# Shaping an antibody against a PemK/MazF toxin

The target is a PemK/MazF family toxin from a type II toxin-antitoxin system in the PVC group of bacteria. Its site combines several strands with neighbouring loops, mixing charged side chains with hydrophobic patches.

Target sequence: MPRANPGEVWIVDLGLAAKVRPCLILGDYPKDDELALVIIVPHTTAVRNNRWEVSIPKTFLKTGVFHLQQLQAVPVVRLQRRIGELTEEELRLVRSKLSELLHLAPPAT

The binder is an antibody Fv, with its heavy chain (HC) and light chain (LC) each numbered sequentially.

Starting design: VH: EVQLVESGGGLVQPGGSLRLSCAASEFTISDYYVSWVRQAPGKGLEWVSVIKTKGDSDYADSVKGRFTISRDNSKNTLYLQMNSLRAEDTGVYYCAREQLASFAYWGQGTLVTVSS VL: DIQMTQSPSSLSASVGDRVTITCQASQDVSTFVNWYQQKPGKAPKLLIFDADDLNTGVPSRFSASGSGTDFTFTISSLQPEDIATYYCHQAFSQTQTFGQGTRLEIK

Folding the sequences together gives this model.
Amino acid sequence: MPRANPGEVWIVDLGLAAKVRPCLILGDYPKDDELALVIIVPHTTAVRNNRWEVSIPKTFLKTGVFHLQQLQAVPVVRLQRRIGELTEEELRLVRSKLSELLHLAPPAT
Amino acid sequence: EVQLVESGGGLVQPGGSLRLSCAASEFTISDYYVSWVRQAPGKGLEWVSVIKTKGDSDYADSVKGRFTISRDNSKNTLYLQMNSLRAEDTGVYYCAREQLASFAYWGQGTLVTVSS
Amino acid sequence: DIQMTQSPSSLSASVGDRVTITCQASQDVSTFVNWYQQKPGKAPKLLIFDADDLNTGVPSRFSASGSGTDFTFTISSLQPEDIATYYCHQAFSQTQTFGQGTRLEIK
């Protein structure tokens, strides 16, 4: 399986009730001495219009949002197929909102 | 309107080579995943290869090591270099633009015949 | 590779009939299934994507449903221009695959 890199969007099997979704890769692909997990945020068409939903229109995504409250680790074997990537600017937007959600220091300018 | 026009098909003997072209218009080819899909006479559709937005590629097992997908962004054109051709490679070759995990736009196809 | 098995392989129906074609995936592919129409000598045309979404400009008599492994494609009232071969397609995995096709004819 090719490695997944931050900023890429992959089809991911999120397990039983969570279904399969396009997910943004946010963390580094694990090294051999790390847990075989990757950090992701799912994309959903079920828009609720809350502050933790980030809309990034892409030709490979249906109209919808990245749902930041669903930030999670998934086993790397759940990654199915890369379908595109965000631009650097789009990824910075997502990371900025995640820093806010998690009460982290603002990203360096 | 979005258009894809294939060319370069023809008759070739087994073991020979051909290079197919797919000229894109009304969109930038490097902004989309673009695939080759083939169809043997009287048979179904078979995905062959894809070139992705970053320029990396994937291949069906049946063509790995023999076929190479590439593009020339200055000409807005996709290519399929086919080497070591076999009779089972005979068919119509389509290029298709991927959008929402589906092939929404197709060219007209170009016929490749591999025969002694 | 994920196998896509269509049923039936061929079908004859009368104008106005309801037509149903099924597709079974060899493993769970969620909603990443598309349906194409291909007329003789022409390229395939996308009718339905993501299991049940109608592509732009496609008549409403075409519909589909399914998730996981079992998918259904329906023409609610067959028209003469619907004579074609129909294909399902999974875009879940990197090695994408098509069903073997269903040839539809008018009685």
């Amino acid at each position: 399986m090719p490695r997944a890199n931050p900023g890429e969007v992959w089809i991911v099997d999120l397990g039983l009730a969570a279904k399969v979704r396009p997910c943004l890769i946010l963390g580094d692909y694990p090294k051999d001495d790390e847990l075989a997990l990757v950090i992701i945020v799912p994309h959903t068409t079920a828009v609720r219009n809350n502050r933790w939903e980030v809309s990034i229109p892409k030709t490979f995504l249906k109209t919808g949002v990245f749902h930041l409250q669903q930030l999670q680790a998934v086993p790397v074997v759940r990654l199915q197929r890369r379908i595109g990537e965000l631009t650097e600017e789009e990824l910075r937007l997502v990371r900025s909102k995640l820093s806010e959600l998690l009460h982290l220091a603002p990203p360096a300018t | 309107e979005v258009q894809l026009v294939e060319s370069g098909g023809g008759l070739v003997q087994p073991g020979g080579s051909l290079r197919l072209s797919c000229a894109a218009s009304e969109f930038t080819i490097s902004d989309y995943y673009v695939s080759w899909v083939r169809q043997a006479p009287g048979k179904g559709l078979e995905w062959v290869s894809v070139i992705k937005t970053k320029g990396d590629s994937d291949y069906a097992d049946s063509v790995k090591g023999r076929f190479t997908i590439s593009r020339d962004n200055s000409k807005n054109t996709l290519y399929l270099q086919m080497n070591s051709l076999r009779a089972e490679d005979t068919g119509v070759y389509y290029c298709a633009r991927e959008q929402l995990a589906s092939f929404a736009y197709w060219g007209q196809g170009t016929l490749v015949t591999v025969s002694s | 590779d994920i196998q896509m098995t269509q049923s039936p392989s061929s079908l004859s129906a009368s104008v106005g009939d309801r037509v149903t074609i099924t597709c079974q995936a060899s493993q769970d592919v969620s909603t990443f299934v598309n349906w194409y129409q291909q007329k003789p000598g022409k390229a395939p045309k996308l009718l339905i994507f993501d299991a049940d979404d109608l592509n732009t400009g496609v008549p409403s008599r075409f519909s589909a449903s399914g998730s996981g492994t079992d998918f259904t494609f329906t023409i609610s009232s067959l028209q003469p221009e619907d004579i074609a071969t129909y294909y399902c397609h999974q875009a879940f995995s990197q090695t994408q695959t098509f069903g073997q096709g269903t040839r539809l004819e008018i009685k």

The HC faces the toxin strand running from Arg81 to Glu85, the LC covers Ile11, Val20 and Gln80, and both reach the loop from Thr59 to Lys62. Every structure and effect on binding described here comes from computation, not from experiment. Each variant is built on and compared with the incumbent, the best design up to that point.

## The CDR3 loops

HC Q99W + LC F92L + LC Q94Y is predicted to be severely damaging. In the starting design, HC Gln99 grazes toxin Thr59, LC Phe92 lies against Ile11, Val20 and Gln80, and LC Gln94 rests on Arg81. The variant yields no reliable model of the complex, so its contacts cannot be read, and no single change can be blamed.

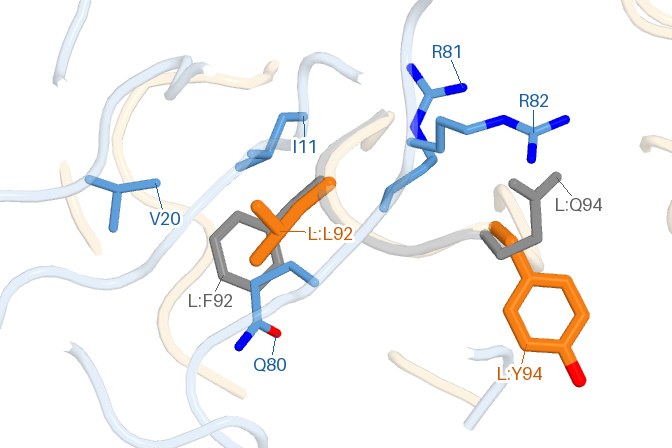
LC F92L + LC Q94Y, laid onto the earlier design's pose near Ile11, Val20, Gln80 and Arg81, with old side chains in gray, new ones in orange and target residues in blue. Here and below, any dashes link polar atoms that lie close in one sampled model; the text follows the consensus of the predictions, so the two can differ.

## Around Arg82 and the Thr59–Lys62 loop

HC K52Y ranks higher and becomes the incumbent. The lysine holds its positive charge close to toxin Arg82, whereas the tyrosine packs against that arginine. Replacing repulsion with an aromatic surface probably explains the gain. Nearby, HC Tyr33 shifts a hydrogen bond from Arg82 to Glu85.

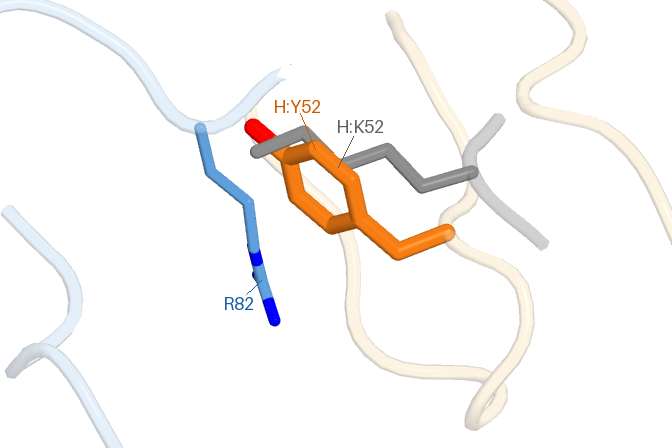
HC K52Y beside target Arg82.

LC F49L is predicted to be neutral and is not kept. This framework phenylalanine only brushes toxin Lys62, and the leucine makes no lasting contact with the target. HC Gln99 also eases away from Thr59, but neither contact seems to matter much.

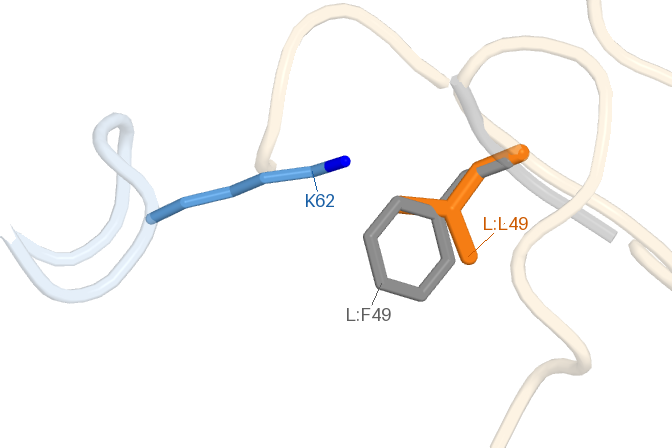
LC F49L near target Lys62.

With HC Y33F, the design is expected to be a stronger binder, and it takes over as incumbent. Removing the hydroxyl gives up hydrogen bonds to toxin Glu85 and the Gly84 backbone. The ring still covers Arg82, Ile83 and Gly84, while HC Lys54 settles against Glu85. One reading is that ring packing is what counts here, and that the hydroxyl's bonds do not repay the cost of taking it out of water.

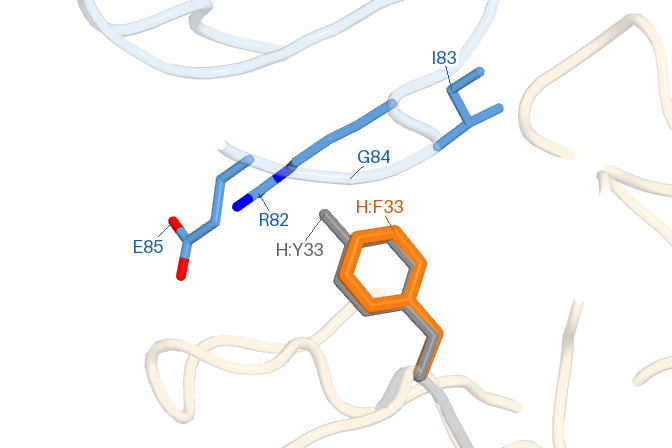
HC Y33F with target Arg82, Ile83, Gly84 and Glu85.

HC Y32F leaves the ranking about level, so the incumbent stays. The phenylalanine sits more closely against toxin Thr59 than the tyrosine does, and HC Leu100 gains a backbone hydrogen bond to the same residue. This tidier fit brings no clear predicted benefit.

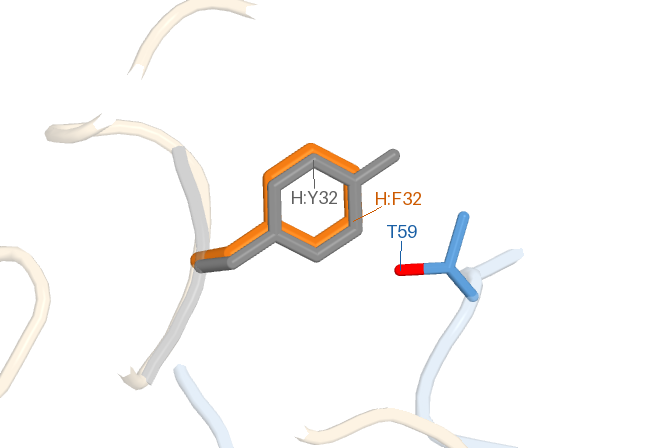
HC Y32F next to target Thr59.

LC D50E is predicted to be tolerated, without earning a place. Aspartate and glutamate both lie against toxin Lys62 and form a salt bridge with it. The flexible lysine can presumably accommodate either length of acid.

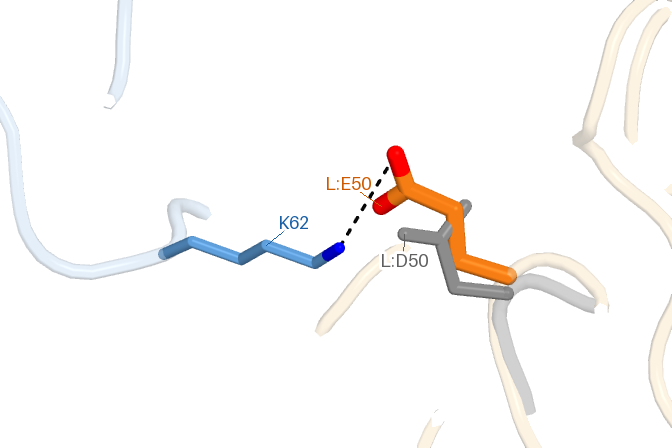
LC D50E facing target Lys62.

## Arg81 and its neighbours

LC D53N + LC A91T + LC S93F ranks lower. Asn53 gives up the aspartate's salt bridge to toxin Lys62. Thr91 keeps the backbone hydrogen bond to Arg81, and Phe93, like the serine, only skims Gln80 and Arg81. LC Gln96 also loses its hold on Arg81. The missing charge pair is a plausible cause, though it is not tested alone.

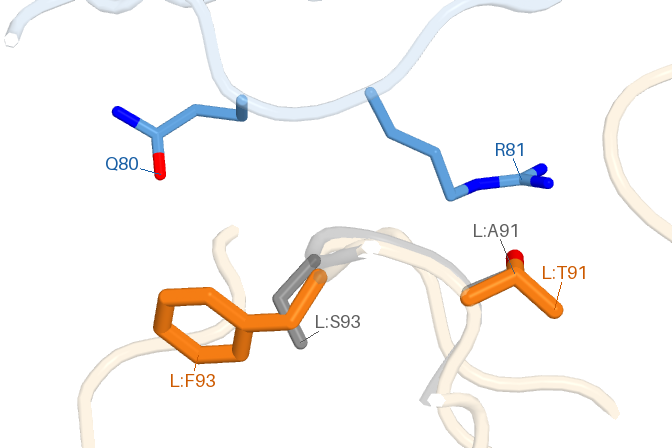
LC A91T + LC S93F near target Gln80 and Arg81.

HC F33V + HC Y52Q + LC Q94R is expected to be a much weaker binder. Where HC Phe33 spans toxin Arg82 to Gly84, valine scarcely reaches Ile83. HC Gln52 still meets Arg82, and LC Arg94 retains a backbone hydrogen bond to Gln80 while adding contact with Met1. The salt bridge from HC Lys54 to Glu8 disappears. Lost coverage of the strand may contribute, but the changes cannot be separated.

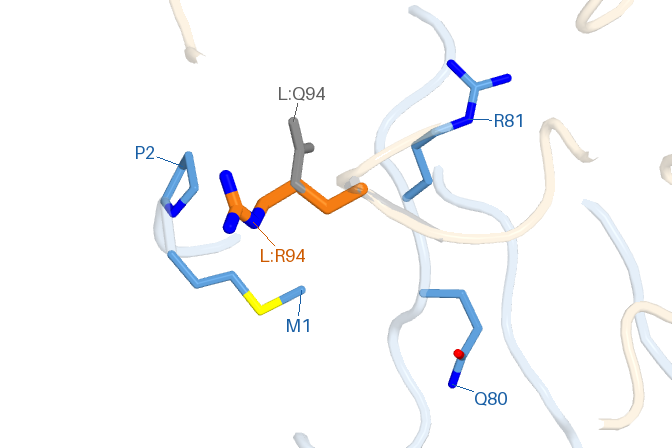
LC Q94R with target Met1, Pro2, Gln80 and Arg81.

For HC E98Y, the prediction is strongly deleterious. The glutamate forms a salt bridge with toxin Arg81. Tyrosine still hydrogen-bonds to that arginine and lies alongside it, but offers no negative charge, and LC Gln96 loses its contact with Arg81. A neutral, bulkier partner appears to be a poor substitute for the acid.

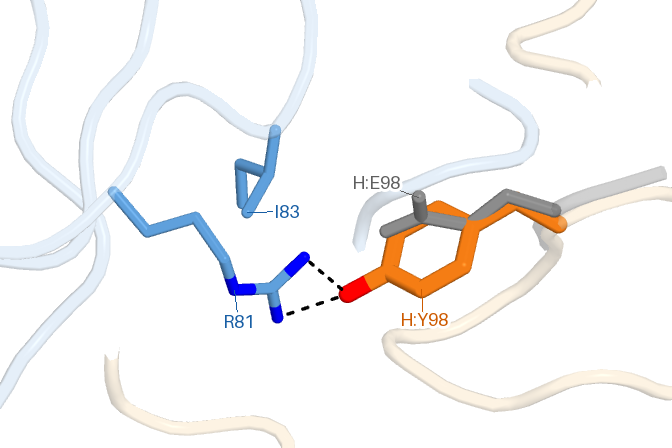
HC E98Y beside target Arg81 and Ile83.

HC Y32R + HC F33M + LC S93G is predicted to be neutral overall and is set aside. HC Arg32 makes closer contact with toxin Thr59, HC Met33 holds only Ile83 from the ring's former footprint, and LC Gly93 remains marginal. HC Thr53 and Lys54 gain backbone hydrogen bonds with Glu85, while toxin Glu8 loses its salt bridge to Lys54 and ends up near the like-charged HC Asp56. Gains and losses may be cancelling.

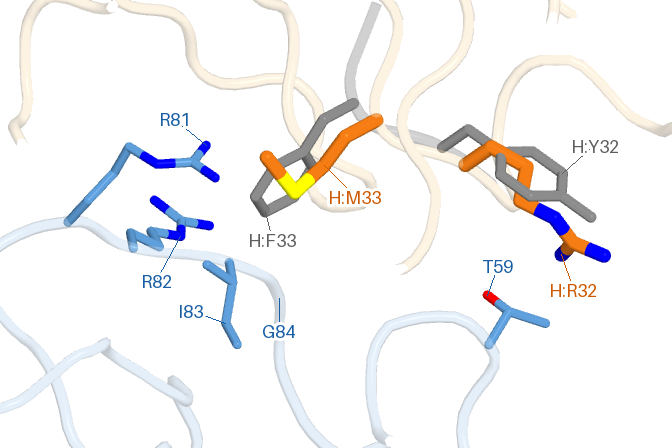
HC Y32R + HC F33M with target Thr59 and the strand from Arg81 to Gly84.

## The Ile11–Val20 patch and the adjoining strand

HC E98T + LC S30T + LC F32I ranks far lower. In the incumbent, HC Glu98 pairs with toxin Arg81, LC Ser30 touches Val20 and LC Phe32 covers Ile11. No dependable binding arrangement emerges for the variant. Losing the acid again is a likely factor, although the LC changes could also hurt.

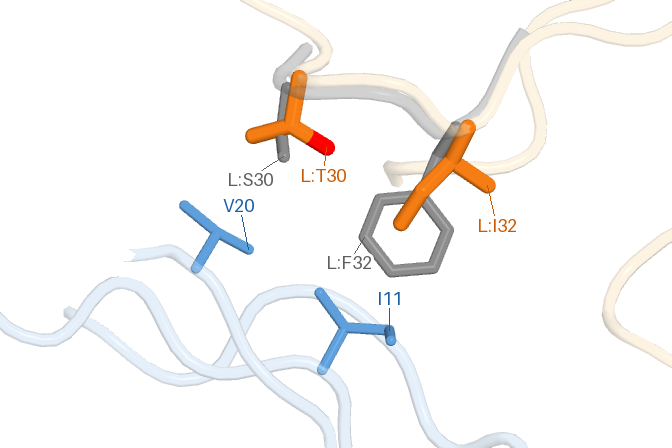
LC S30T + LC F32I near target Ile11 and Val20.

LC F92K is predicted to be tolerated, and the incumbent is unchanged. Lysine lets go of toxin Ile11 but keeps the phenylalanine's contacts with Val20 and Gln80, and it reaches Asp13 to form a salt bridge. Its long hydrocarbon stem and charged tip seem to make up for the missing ring.

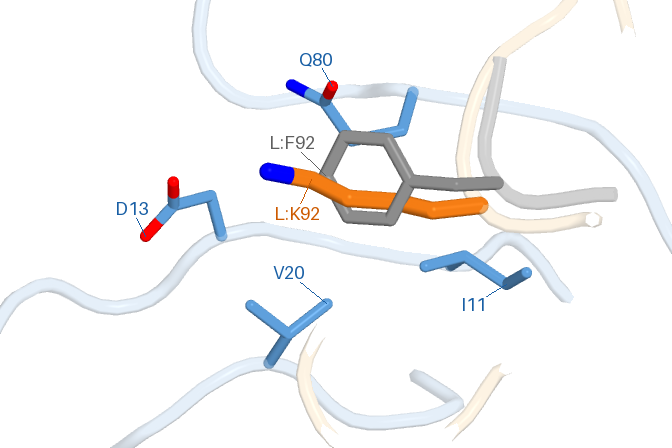
LC F92K among target Ile11, Asp13, Val20 and Gln80.

HC F33W + HC T53G + LC D53Y is predicted to be highly damaging. It enlarges the HC ring over toxin Arg82 to Gly84, removes the HC threonine that hydrogen-bonds to Glu85, and replaces an LC acid paired with Lys62. The complex can no longer be modelled with confidence, leaving crowding and lost polar contacts as possible explanations.

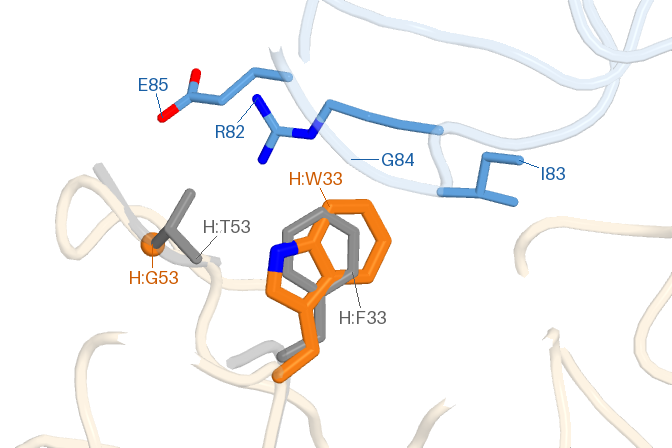
HC F33W + HC T53G along target Arg82 to Glu85.

HC E98W is expected to be a far weaker binder. Tryptophan cannot reproduce the glutamate's salt bridge to toxin Arg81, and the variant finds no trustworthy placement on the target. Its bulk may add to the trouble, but lost charge is the feature shared with the tyrosine and threonine variants.

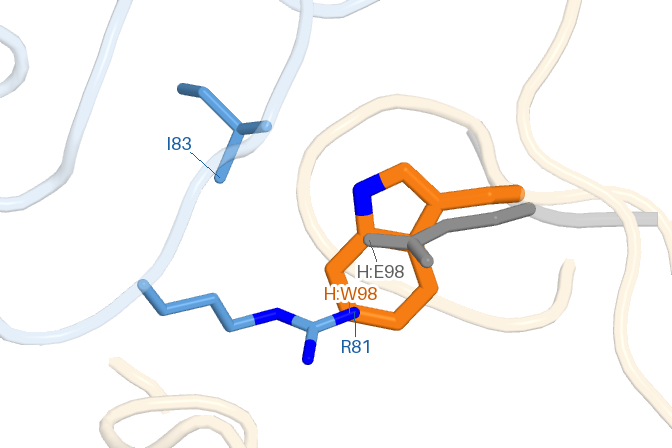
HC E98W near target Arg81 and Ile83.

HC Y32F + LC F92Y + LC S93V is predicted to be advantageous and becomes the incumbent. HC Phe32 closes in on toxin Thr59, joined by HC Gln99. LC Tyr92 keeps the phenylalanine's contacts with Ile11, Val20 and Gln80, and LC Val93 stays at the fringe of Gln80 and Arg81. Since HC Y32F is neutral alone, the gain probably involves the LC changes or the combination. The contacts do not reveal how.

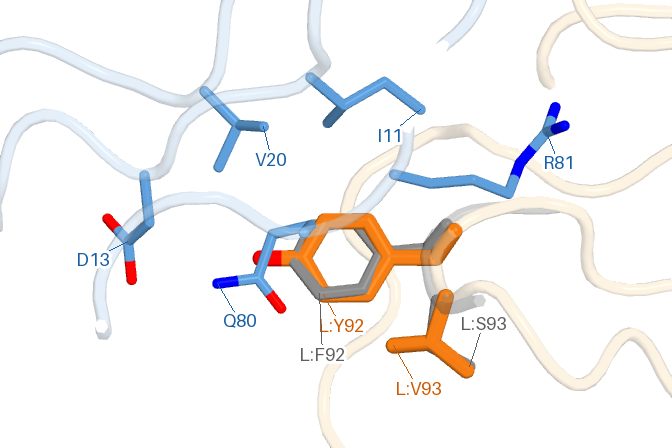
LC F92Y + LC S93V with target Ile11, Asp13, Val20, Gln80 and Arg81.

LC Y92T ranks lower and is dropped. The tyrosine spreads across toxin Ile11, Val20 and Gln80, whereas threonine loses Val20 and only grazes Ile11, Gln80 and Arg81. Given that lysine does about as well as phenylalanine here, the likely shortfall is reach rather than aromatic character.

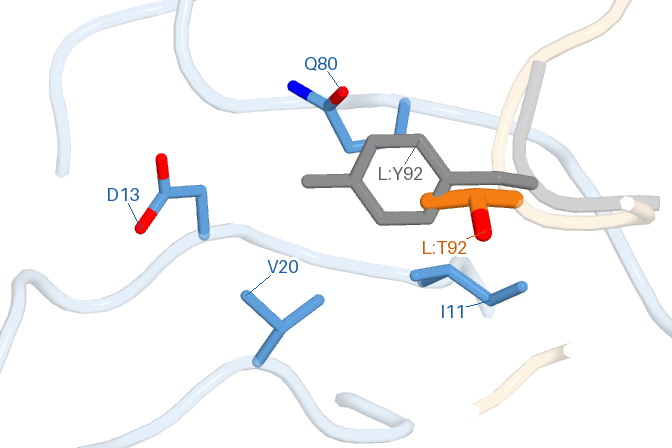
LC Y92T near target Ile11, Asp13, Val20 and Gln80.

## What this target wants

The best design carries HC Y32F + HC Y33F + HC K52Y + LC F92Y + LC S93V. It ranks far higher than the start, and its interface is predicted with confidence.

Final design: VH: EVQLVESGGGLVQPGGSLRLSCAASEFTISDFFVSWVRQAPGKGLEWVSVIYTKGDSDYADSVKGRFTISRDNSKNTLYLQMNSLRAEDTGVYYCAREQLASFAYWGQGTLVTVSS VL: DIQMTQSPSSLSASVGDRVTITCQASQDVSTFVNWYQQKPGKAPKLLIFDADDLNTGVPSRFSASGSGTDFTFTISSLQPEDIATYYCHQAYVQTQTFGQGTRLEIK

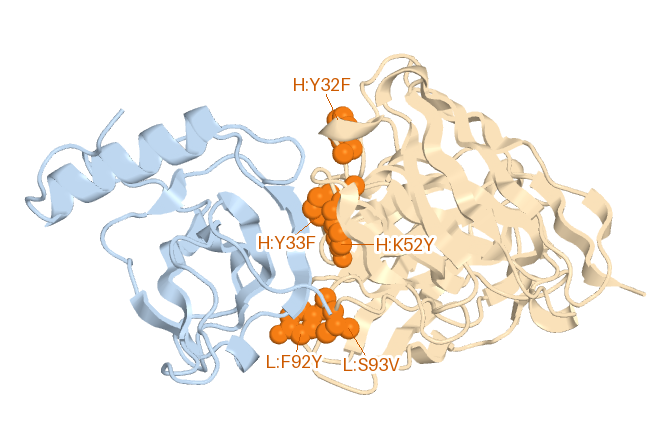
The whole final complex, with the target in pale blue, the binder in pale orange and side chains that differ from the start as orange spheres.

The predictions favor acids opposite the toxin's basic residues. The clearest case is HC Glu98 against Arg81, where every variant lacking the acid ranks far lower. Toxin Lys62 accepts aspartate or glutamate at LC 50, and LC Asp53 looks worth keeping, though it is only replaced alongside other changes. HC Asp56 pairs with Arg82 but is never varied.

Along toxin Arg82 to Gly84, the predictions favor uncharged rings: tyrosine over lysine at HC 52, and phenylalanine over tyrosine at HC 33. Methionine at HC 33 is tolerated in one combination, while valine and tryptophan appear only in much lower-ranked variants. HC Thr53 and Lys54 supply polar contacts to Glu85 and Glu8, and HC Leu100 lies along Phe60 to Lys62.

Over the toxin's Ile11–Val20 patch, LC 92 appears to need a side chain with good reach, such as tyrosine, phenylalanine or lysine, with LC Phe32 alongside. HC 32 and LC 49 seem more forgiving. The modelled results argue against removing the charge at HC 98, placing a positive charge at HC 52 beside Arg82, or shortening LC 92.